# Reshaping a nanobody against a HicB family protein

Our target is a bacterial HicB family protein: MKMKTNDAFDGFTIELFKDTDGDWLARFEELPNVSAFGNSPEKALQELQQAWTLMKESYISHNQSIPLAPSRKEYSGQFNVRVDKRVHRALVLEALRAKISLNALVSQKLTLSVNNEKSSYSS

Our starting nanobody, numbered sequentially rather than by an antibody scheme, is: QLQLVESGGGLVQAGGSLRLSCTASGSPYAMGWFRQGPGKEREFVAVINLLSRGTYYVDSVKGRFTISRDNAKNTLYLQMNSLKSEDTAVYYCAAKALIADELKRYWGKGTRVTVSS

Predicted complex (target, then binder):
Amino acid sequence: MKMKTNDAFDGFTIELFKDTDGDWLARFEELPNVSAFGNSPEKALQELQQAWTLMKESYISHNQSIPLAPSRKEYSGQFNVRVDKRVHRALVLEALRAKISLNALVSQKLTLSVNNEKSSYSS
Amino acid sequence: QLQLVESGGGLVQAGGSLRLSCTASGSPYAMGWFRQGPGKEREFVAVINLLSRGTYYVDSVKGRFTISRDNAKNTLYLQMNSLKSEDTAVYYCAAKALIADELKRYWGKGTRVTVSS
Repeated sequence: MKMKTNDAFDGFTIELFKDTDGDWLARFEELPNVSAFGNSPEKALQELQQAWTLMKESYISHNQSIPLAPSRKEYSGQFNVRVDKRVHRALVLEALRAKISLNALVSQKLTLSVNNEKSSYSS
Repeated sequence: QLQLVESGGGLVQAGGSLRLSCTASGSPYAMGWFRQGPGKEREFVAVINLLSRGTYYVDSVKGRFTISRDNAKNTLYLQMNSLKSEDTAVYYCAAKALIADELKRYWGKGTRVTVSS
């Protein structure tokens, strides 16, 4: 049976660890100022949930947007970039030789570049 | 680098009340009180999470002690009611803070509380 549950942490990544004094810290990886302590991992998570609830109330009361976890931000896939004219020409010529659109070539190169960074971290 | 300054200790009769204060520099994640009685190890008394405002107490003080914080004054309080001789101890303010990417507990110098029968 699959259960749908509300995500009390709104998609943020939880870091949970025991410190040198035997206490437990829970905090958001992407927003580490949201944090809480407990004498057990369960207590630390309960306190983190309450801390996040109060932080969201504070954002609202100060007329600020509640931060979104990076995994939950909407991304259109469209953006503008300015490159050196020589780079632009090189990309156009390469796309012509490859018989694909400039957009397709650039998309391919960006995909490879993102995946190569992840590969270099795996060593 | 985090400084904690306690005050409010003293001599009080059993059944009486006393309020301890602790002023902290910086922005800790949690603050609390520990105590060390004669011939005993330092023991946990109470803690407050500064963001969640959640509180925890050792069983022996539940219902008698209240931990609180005045955010405007950056001051931690411990209200101690219905004091017993067993509450006699040096009370230490403590804070948990992340400094230089290390999570550490910081201590004040302590304030003595003596409960006479």

Every structure and every verdict on binding here comes from computation, not from experiment.

## 1. K96→Y

We begin with K96→Y, in the nanobody's CDR3 loop, and the modelled interaction gets weaker. The lysine forms salt bridges with the target's D19, D21 and D23 and rests against its F37. With tyrosine, there is no reliable bound arrangement to inspect. A likely reason is that this acidic cluster has lost a positive partner. The starting design remains our template, the sequence we build on.

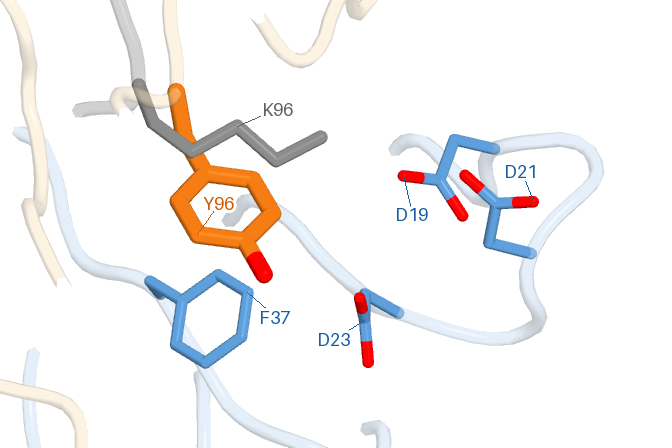
K96→Y beside target D19, D21, D23 and F37, with the old side chain gray, the new one orange and target residues blue. Only one of the repeated predictions is pictured each time, with dashes for its possible hydrogen bonds; the description keeps to bonds found in a majority of the models.

## 2. L51→I

Moving to CDR2, L51→I leaves predicted binding about the same. Leucine touches the target's V34, on a strand, and A51, on a helix. Isoleucine keeps target A51 and exchanges V34 for M55. It looks like an even trade of hydrophobic contacts, and the template keeps its leucine.

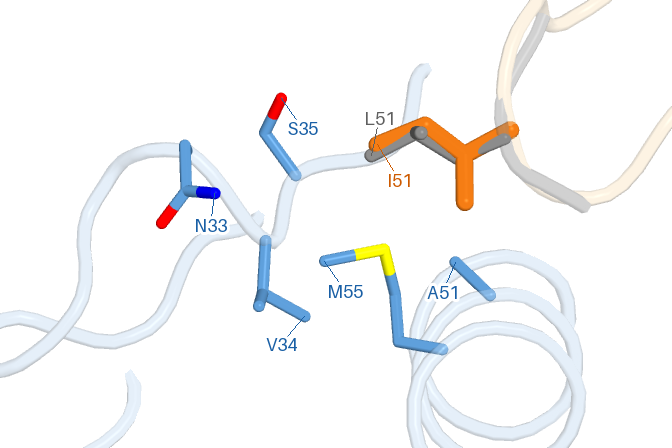
L51→I with target V34, A51 and M55.

## 3. S52→T

Next door, S52→T is predicted to weaken binding sharply. Serine lies against E47, Q50 and A51 on the target's helix and hydrogen-bonds to that glutamate. Threonine also has a hydroxyl, yet this candidate cannot be placed on the target with confidence. We can infer that there may be no room even for an extra methyl group.

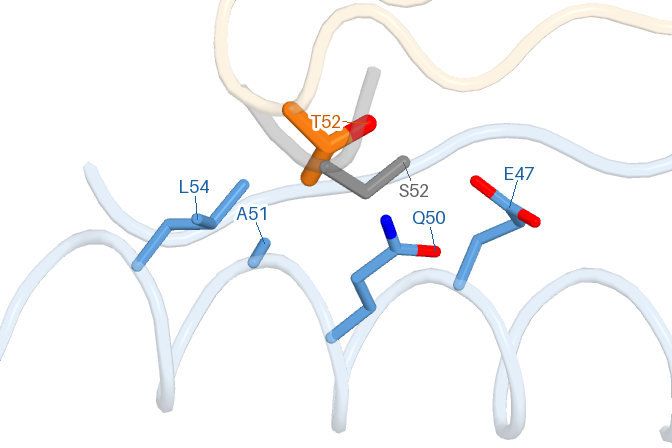
S52→T beside target E47, Q50, A51 and L54.

## 4. Y29→H

In CDR1, Y29→H comes out ahead in the prediction. Tyrosine contacts the target's S35, whereas histidine meets its loop residue N33. Elsewhere, binder L51 reaches target M55, and binder G54 gains a backbone hydrogen bond to target E47. Binder Y56 lets go of that glutamate and touches target N39. The benefit may lie in this wider adjustment as much as in histidine itself. This candidate becomes the template.

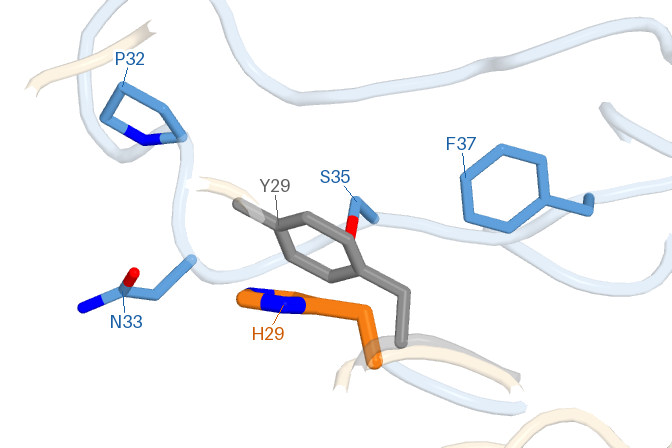
Y29→H with target P32, N33, S35 and F37.

## 5. R105→F

With R105→F, near the end of CDR3, predicted affinity decreases. Arginine lies against the target's D21 and forms a salt bridge with it. Phenylalanine still touches that aspartate and adds target F37, but it has no charge. Binder G54 also loses its hydrogen bond to target E47. Extra packing seems a poor substitute for charge pairing here.

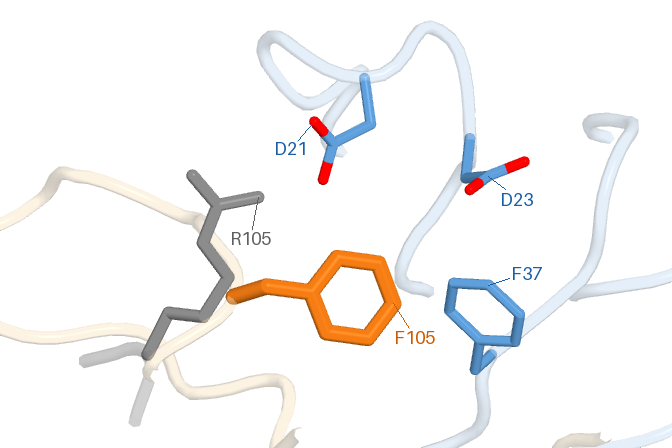
R105→F near target D21, D23 and F37.

## 6. S52→T + G54→S

Now we take a pair in CDR2, S52→T + G54→S, and the modelled interface deteriorates badly. In the template, both positions hydrogen-bond to the target's E47, the glycine through its backbone. The candidate yields no trustworthy bound structure. Threonine was very costly alone, so it could account for this result, and we cannot judge serine 54 separately.

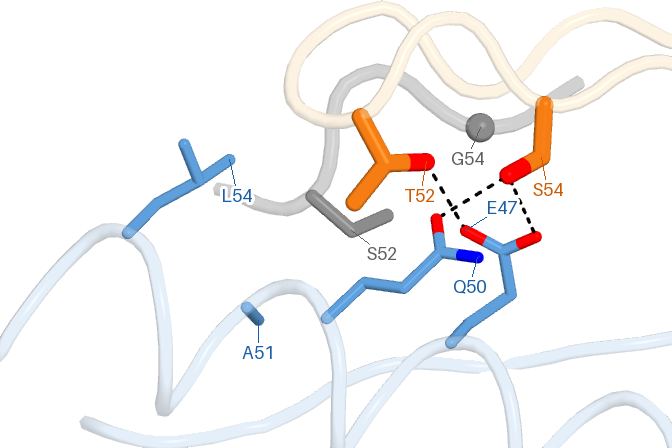
S52→T + G54→S beside target E47, Q50, A51 and L54.

## 7. H29→F + L103→I

H29→F + L103→I alters CDR1 and CDR3 together, and predicted affinity increases. Position 29 leaves the target's N33 to lie across its strand residues L25, S35 and A36. Position 103 shifts from target D19 and F37 to L25 and R27. Binder V47 also meets target F37, and binder Y56 regains its hydrogen bond to target E47.

Both new side chains are nonpolar and converge on the target's L25, which plausibly helps bury it, though we cannot divide the credit. We carry both into the template.

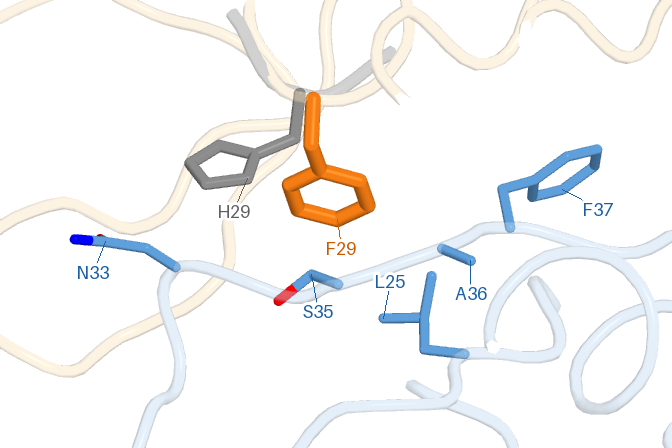
H29→F with target L25, N33, S35 and A36.

## 8. R105→K

R105→K falls far behind in the prediction. In this template, arginine forms salt bridges with both D21 and D23 of the target, while lysine reaches only D21. Binder K96 loses its packing against target D23, and binder Y56 slips off target N39 and K43. So charge alone appears insufficient: arginine's broad guanidinium group probably spans the aspartates in a way lysine cannot.

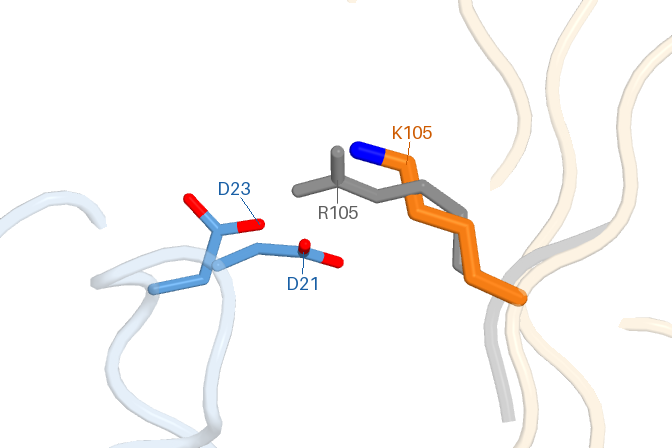
R105→K beside target D21 and D23.

## 9. I103→F

When we try I103→F, the modelled interaction gets weaker. Phenylalanine keeps isoleucine's contacts with the target's L25 and R27 and adds its F17 and S35, while binder Y56 loses target N39. These contacts do not readily explain the decline. Notice that touching more of the target need not mean fitting it better.

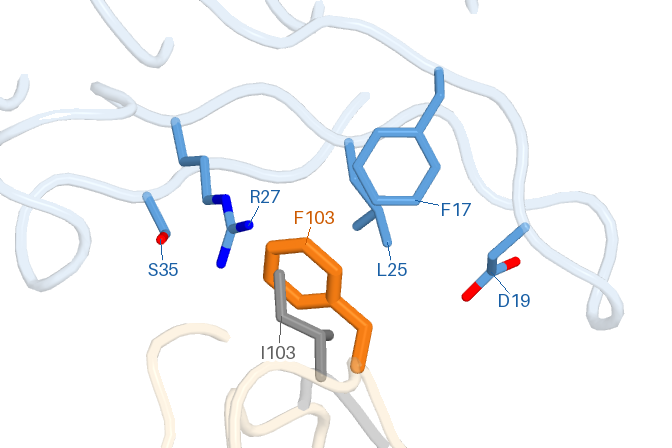
I103→F among target F17, L25, R27 and S35.

## 10. K96→H

Predicted affinity drops steeply with K96→H. Histidine hydrogen-bonds to the target's D19 and leans on its L25 and F37, but lysine's salt bridges to target D19, D21 and D23 are gone. Histidine is shorter and mostly uncharged at neutral pH. Together with the tyrosine candidate, this suggests that the acidic cluster calls for a flexible, positive side chain.

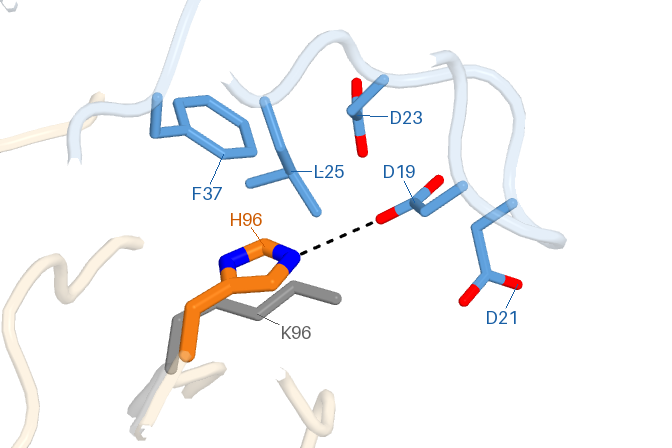
K96→H with target D19, D21, D23, L25 and F37.

## 11. F29→N

Back in CDR1, F29→N is predicted to weaken binding. The ring's packing across the target's L25, S35 and A36 gives way to a hydrogen bond with S35. Contacts around target F37 also reshuffle, with binder A30 arriving and V47 leaving. A small amide probably cannot repay the loss of nonpolar cover on these strands.

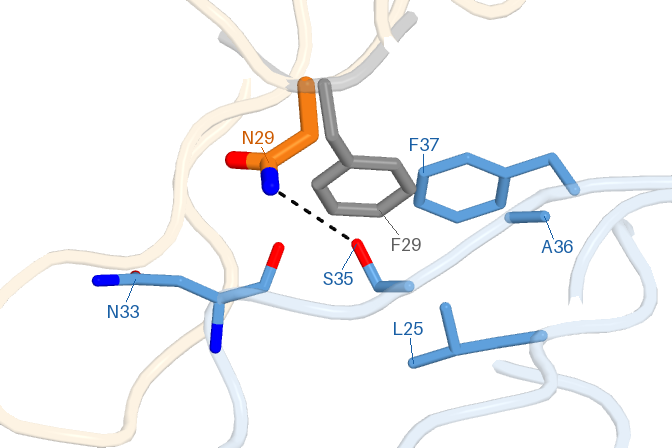
F29→N beside target L25, S35 and A36.

## 12. G54→S + D101→G

Combining G54→S + D101→G, in CDR2 and CDR3, makes the modelled interaction much weaker. Glycine 54 only grazes the target's E47 in this template, and serine adds a hydrogen bond to it. Position 101 hardly meets target R27 before or after. Meanwhile, binder S52 loses its packing against target E47, and binder Y56 loses target F37 and N39.

The new serine may disturb its neighbours, or the new glycine may loosen CDR3. This pair cannot tell us which.

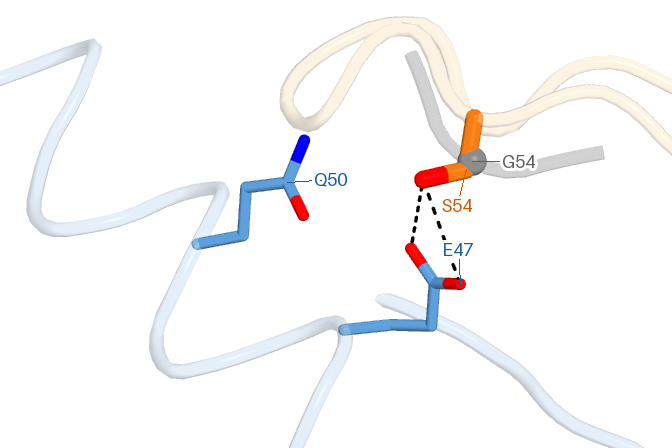
G54→S near target E47 and Q50.

## 13. L50→V

With L50→V, in CDR2, the modelled interface improves. Neither leucine nor valine makes lasting contact with the target, and the visible gain is elsewhere, between binder Y56 and target G38. Perhaps the smaller, branched side chain helps the loop settle, but the contacts do not establish a cause. Valine joins the template.

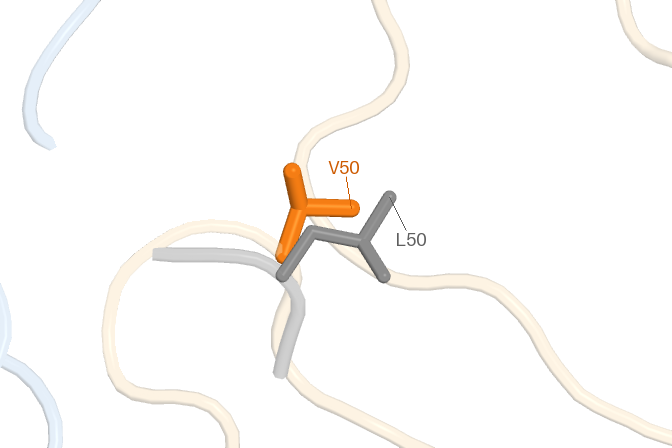
L50→V, with no target residue close enough to be drawn.

## 14. S52→M + I103→M

The candidate carrying S52→M + I103→M comes out far behind in the prediction. In the template, serine nestles against the target's E47, Q50 and A51, and isoleucine covers its L25 and R27. With the methionines, no dependable binding geometry emerges. Crowding at position 52 would fit what we see with threonine, although position 103 may contribute too.

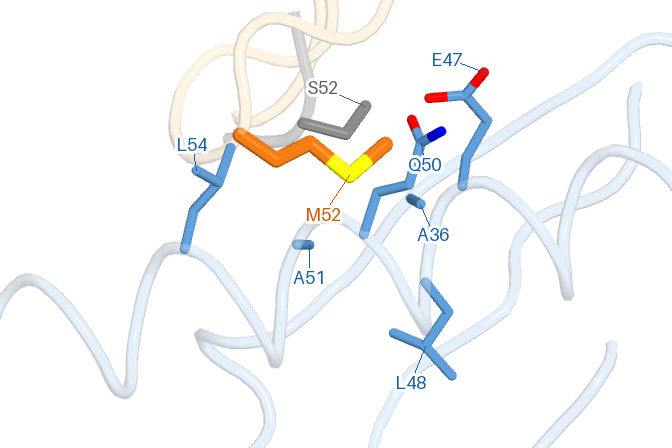
S52→M among target E47, Q50, A51 and L54.

## 15. F29→Q

For F29→Q, predicted affinity decreases. Glutamine behaves much like asparagine, hydrogen-bonding to the target's S35 while giving up the ring's packing on target L25, S35 and A36. Since amides of both lengths trail phenylalanine, the missing ingredient is more likely nonpolar surface than reach.

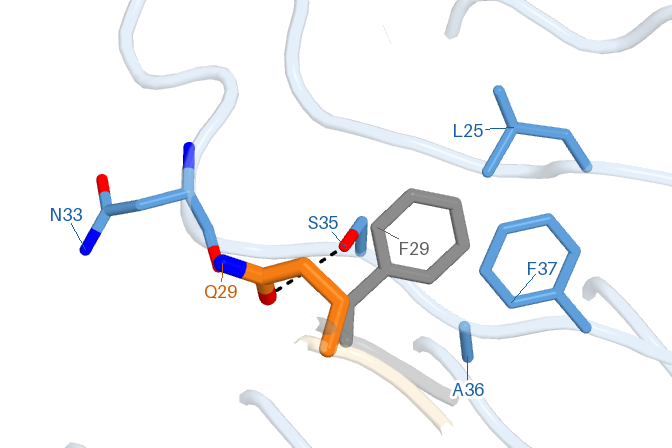
F29→Q with target L25, S35 and A36.

## 16. S52→D

S52→D causes the modelled interface to deteriorate severely. Serine's hydroxyl can donate a hydrogen bond to the target's E47, whereas aspartate would bring a negative charge up against that glutamate. The candidate's placement is too uncertain to show contacts, so repulsion is an inference. Added bulk, which threonine and methionine share, may matter as well.

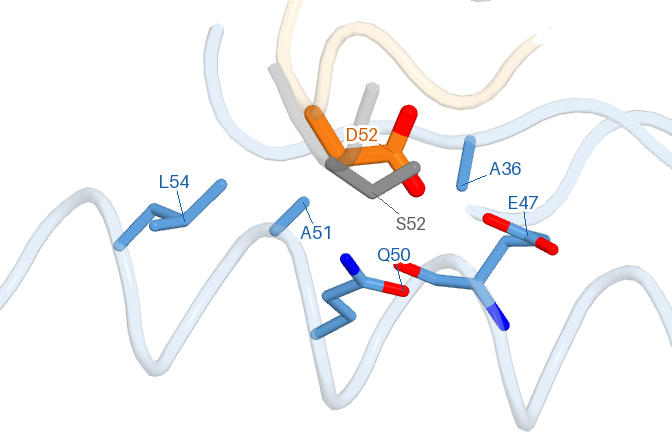
S52→D beside target E47, Q50 and A51.

## 17. Y56→N + R105→Y

Y56→N + R105→Y is predicted to weaken binding. Tyrosine 56, at the edge of CDR2, spreads over the target's F37, G38, N39, K43 and E47 and hydrogen-bonds to the glutamate. Asparagine holds none of these steadily. At position 105, tyrosine hydrogen-bonds to target D19, T20 and D21 but gives up arginine's salt bridges. Either loss could explain the outcome, and the template stays as it is.

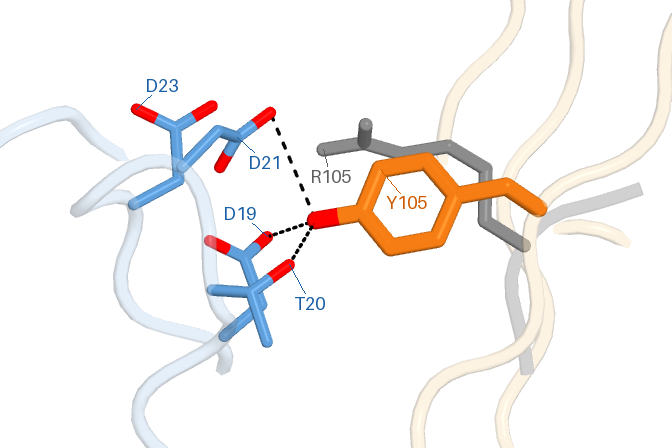
R105→Y with target D19, T20, D21 and D23.

## What this target wants from a binder

The best design overall is candidate 13, which carries Y29→F + L50→V + L103→I relative to the start: QLQLVESGGGLVQAGGSLRLSCTASGSPFAMGWFRQGPGKEREFVAVINVLSRGTYYVDSVKGRFTISRDNAKNTLYLQMNSLKSEDTAVYYCAAKALIADEIKRYWGKGTRVTVSS

It comes out far ahead of the starting nanobody in the prediction, and its interface is modelled with confidence.

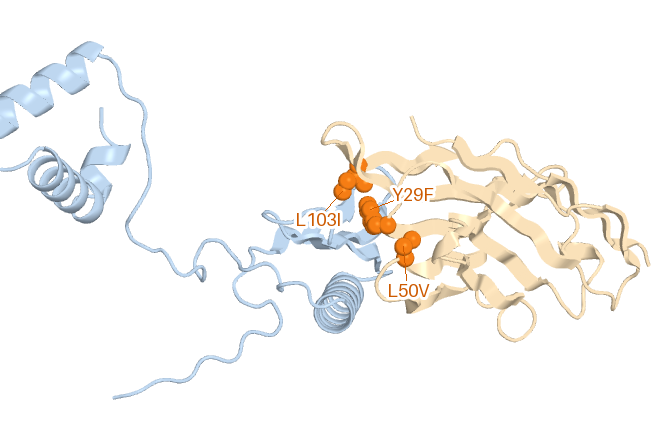
The final complex, with the target pale blue, the binder pale orange and the side chains that differ from the start as orange spheres.

So what do the predictions favor? At the target's acidic D19, D21 and D23, they favor positive charge of a particular shape: lysine at binder position 96 and arginine at 105.

On the target's strands, they favor nonpolar cover around L25, supplied by binder F29 and I103, which enter as a pair. Nearby, binder V47 and N49 rest on target F37, with the asparagine hydrogen-bonding to its backbone, and binder L98 touches target P32. Those supporting positions are untested here.

Along the target's helix, they favor a small hydrogen-bond donor, serine, at binder position 52, facing target E47. Leucine and isoleucine serve about equally at binder position 51. Binder Y56 links the helix to the neighbouring strand with its broad ring, though we never change it alone. Valine is preferred to leucine at binder position 50, apparently through an indirect effect.

Finally, the predictions argue against added bulk or negative charge at binder position 52, amides at 29, phenylalanine at 103, rings at 96 or 105, and even lysine at 105. They favor preserving the salt bridges and close packing over trading them for a new hydrogen bond.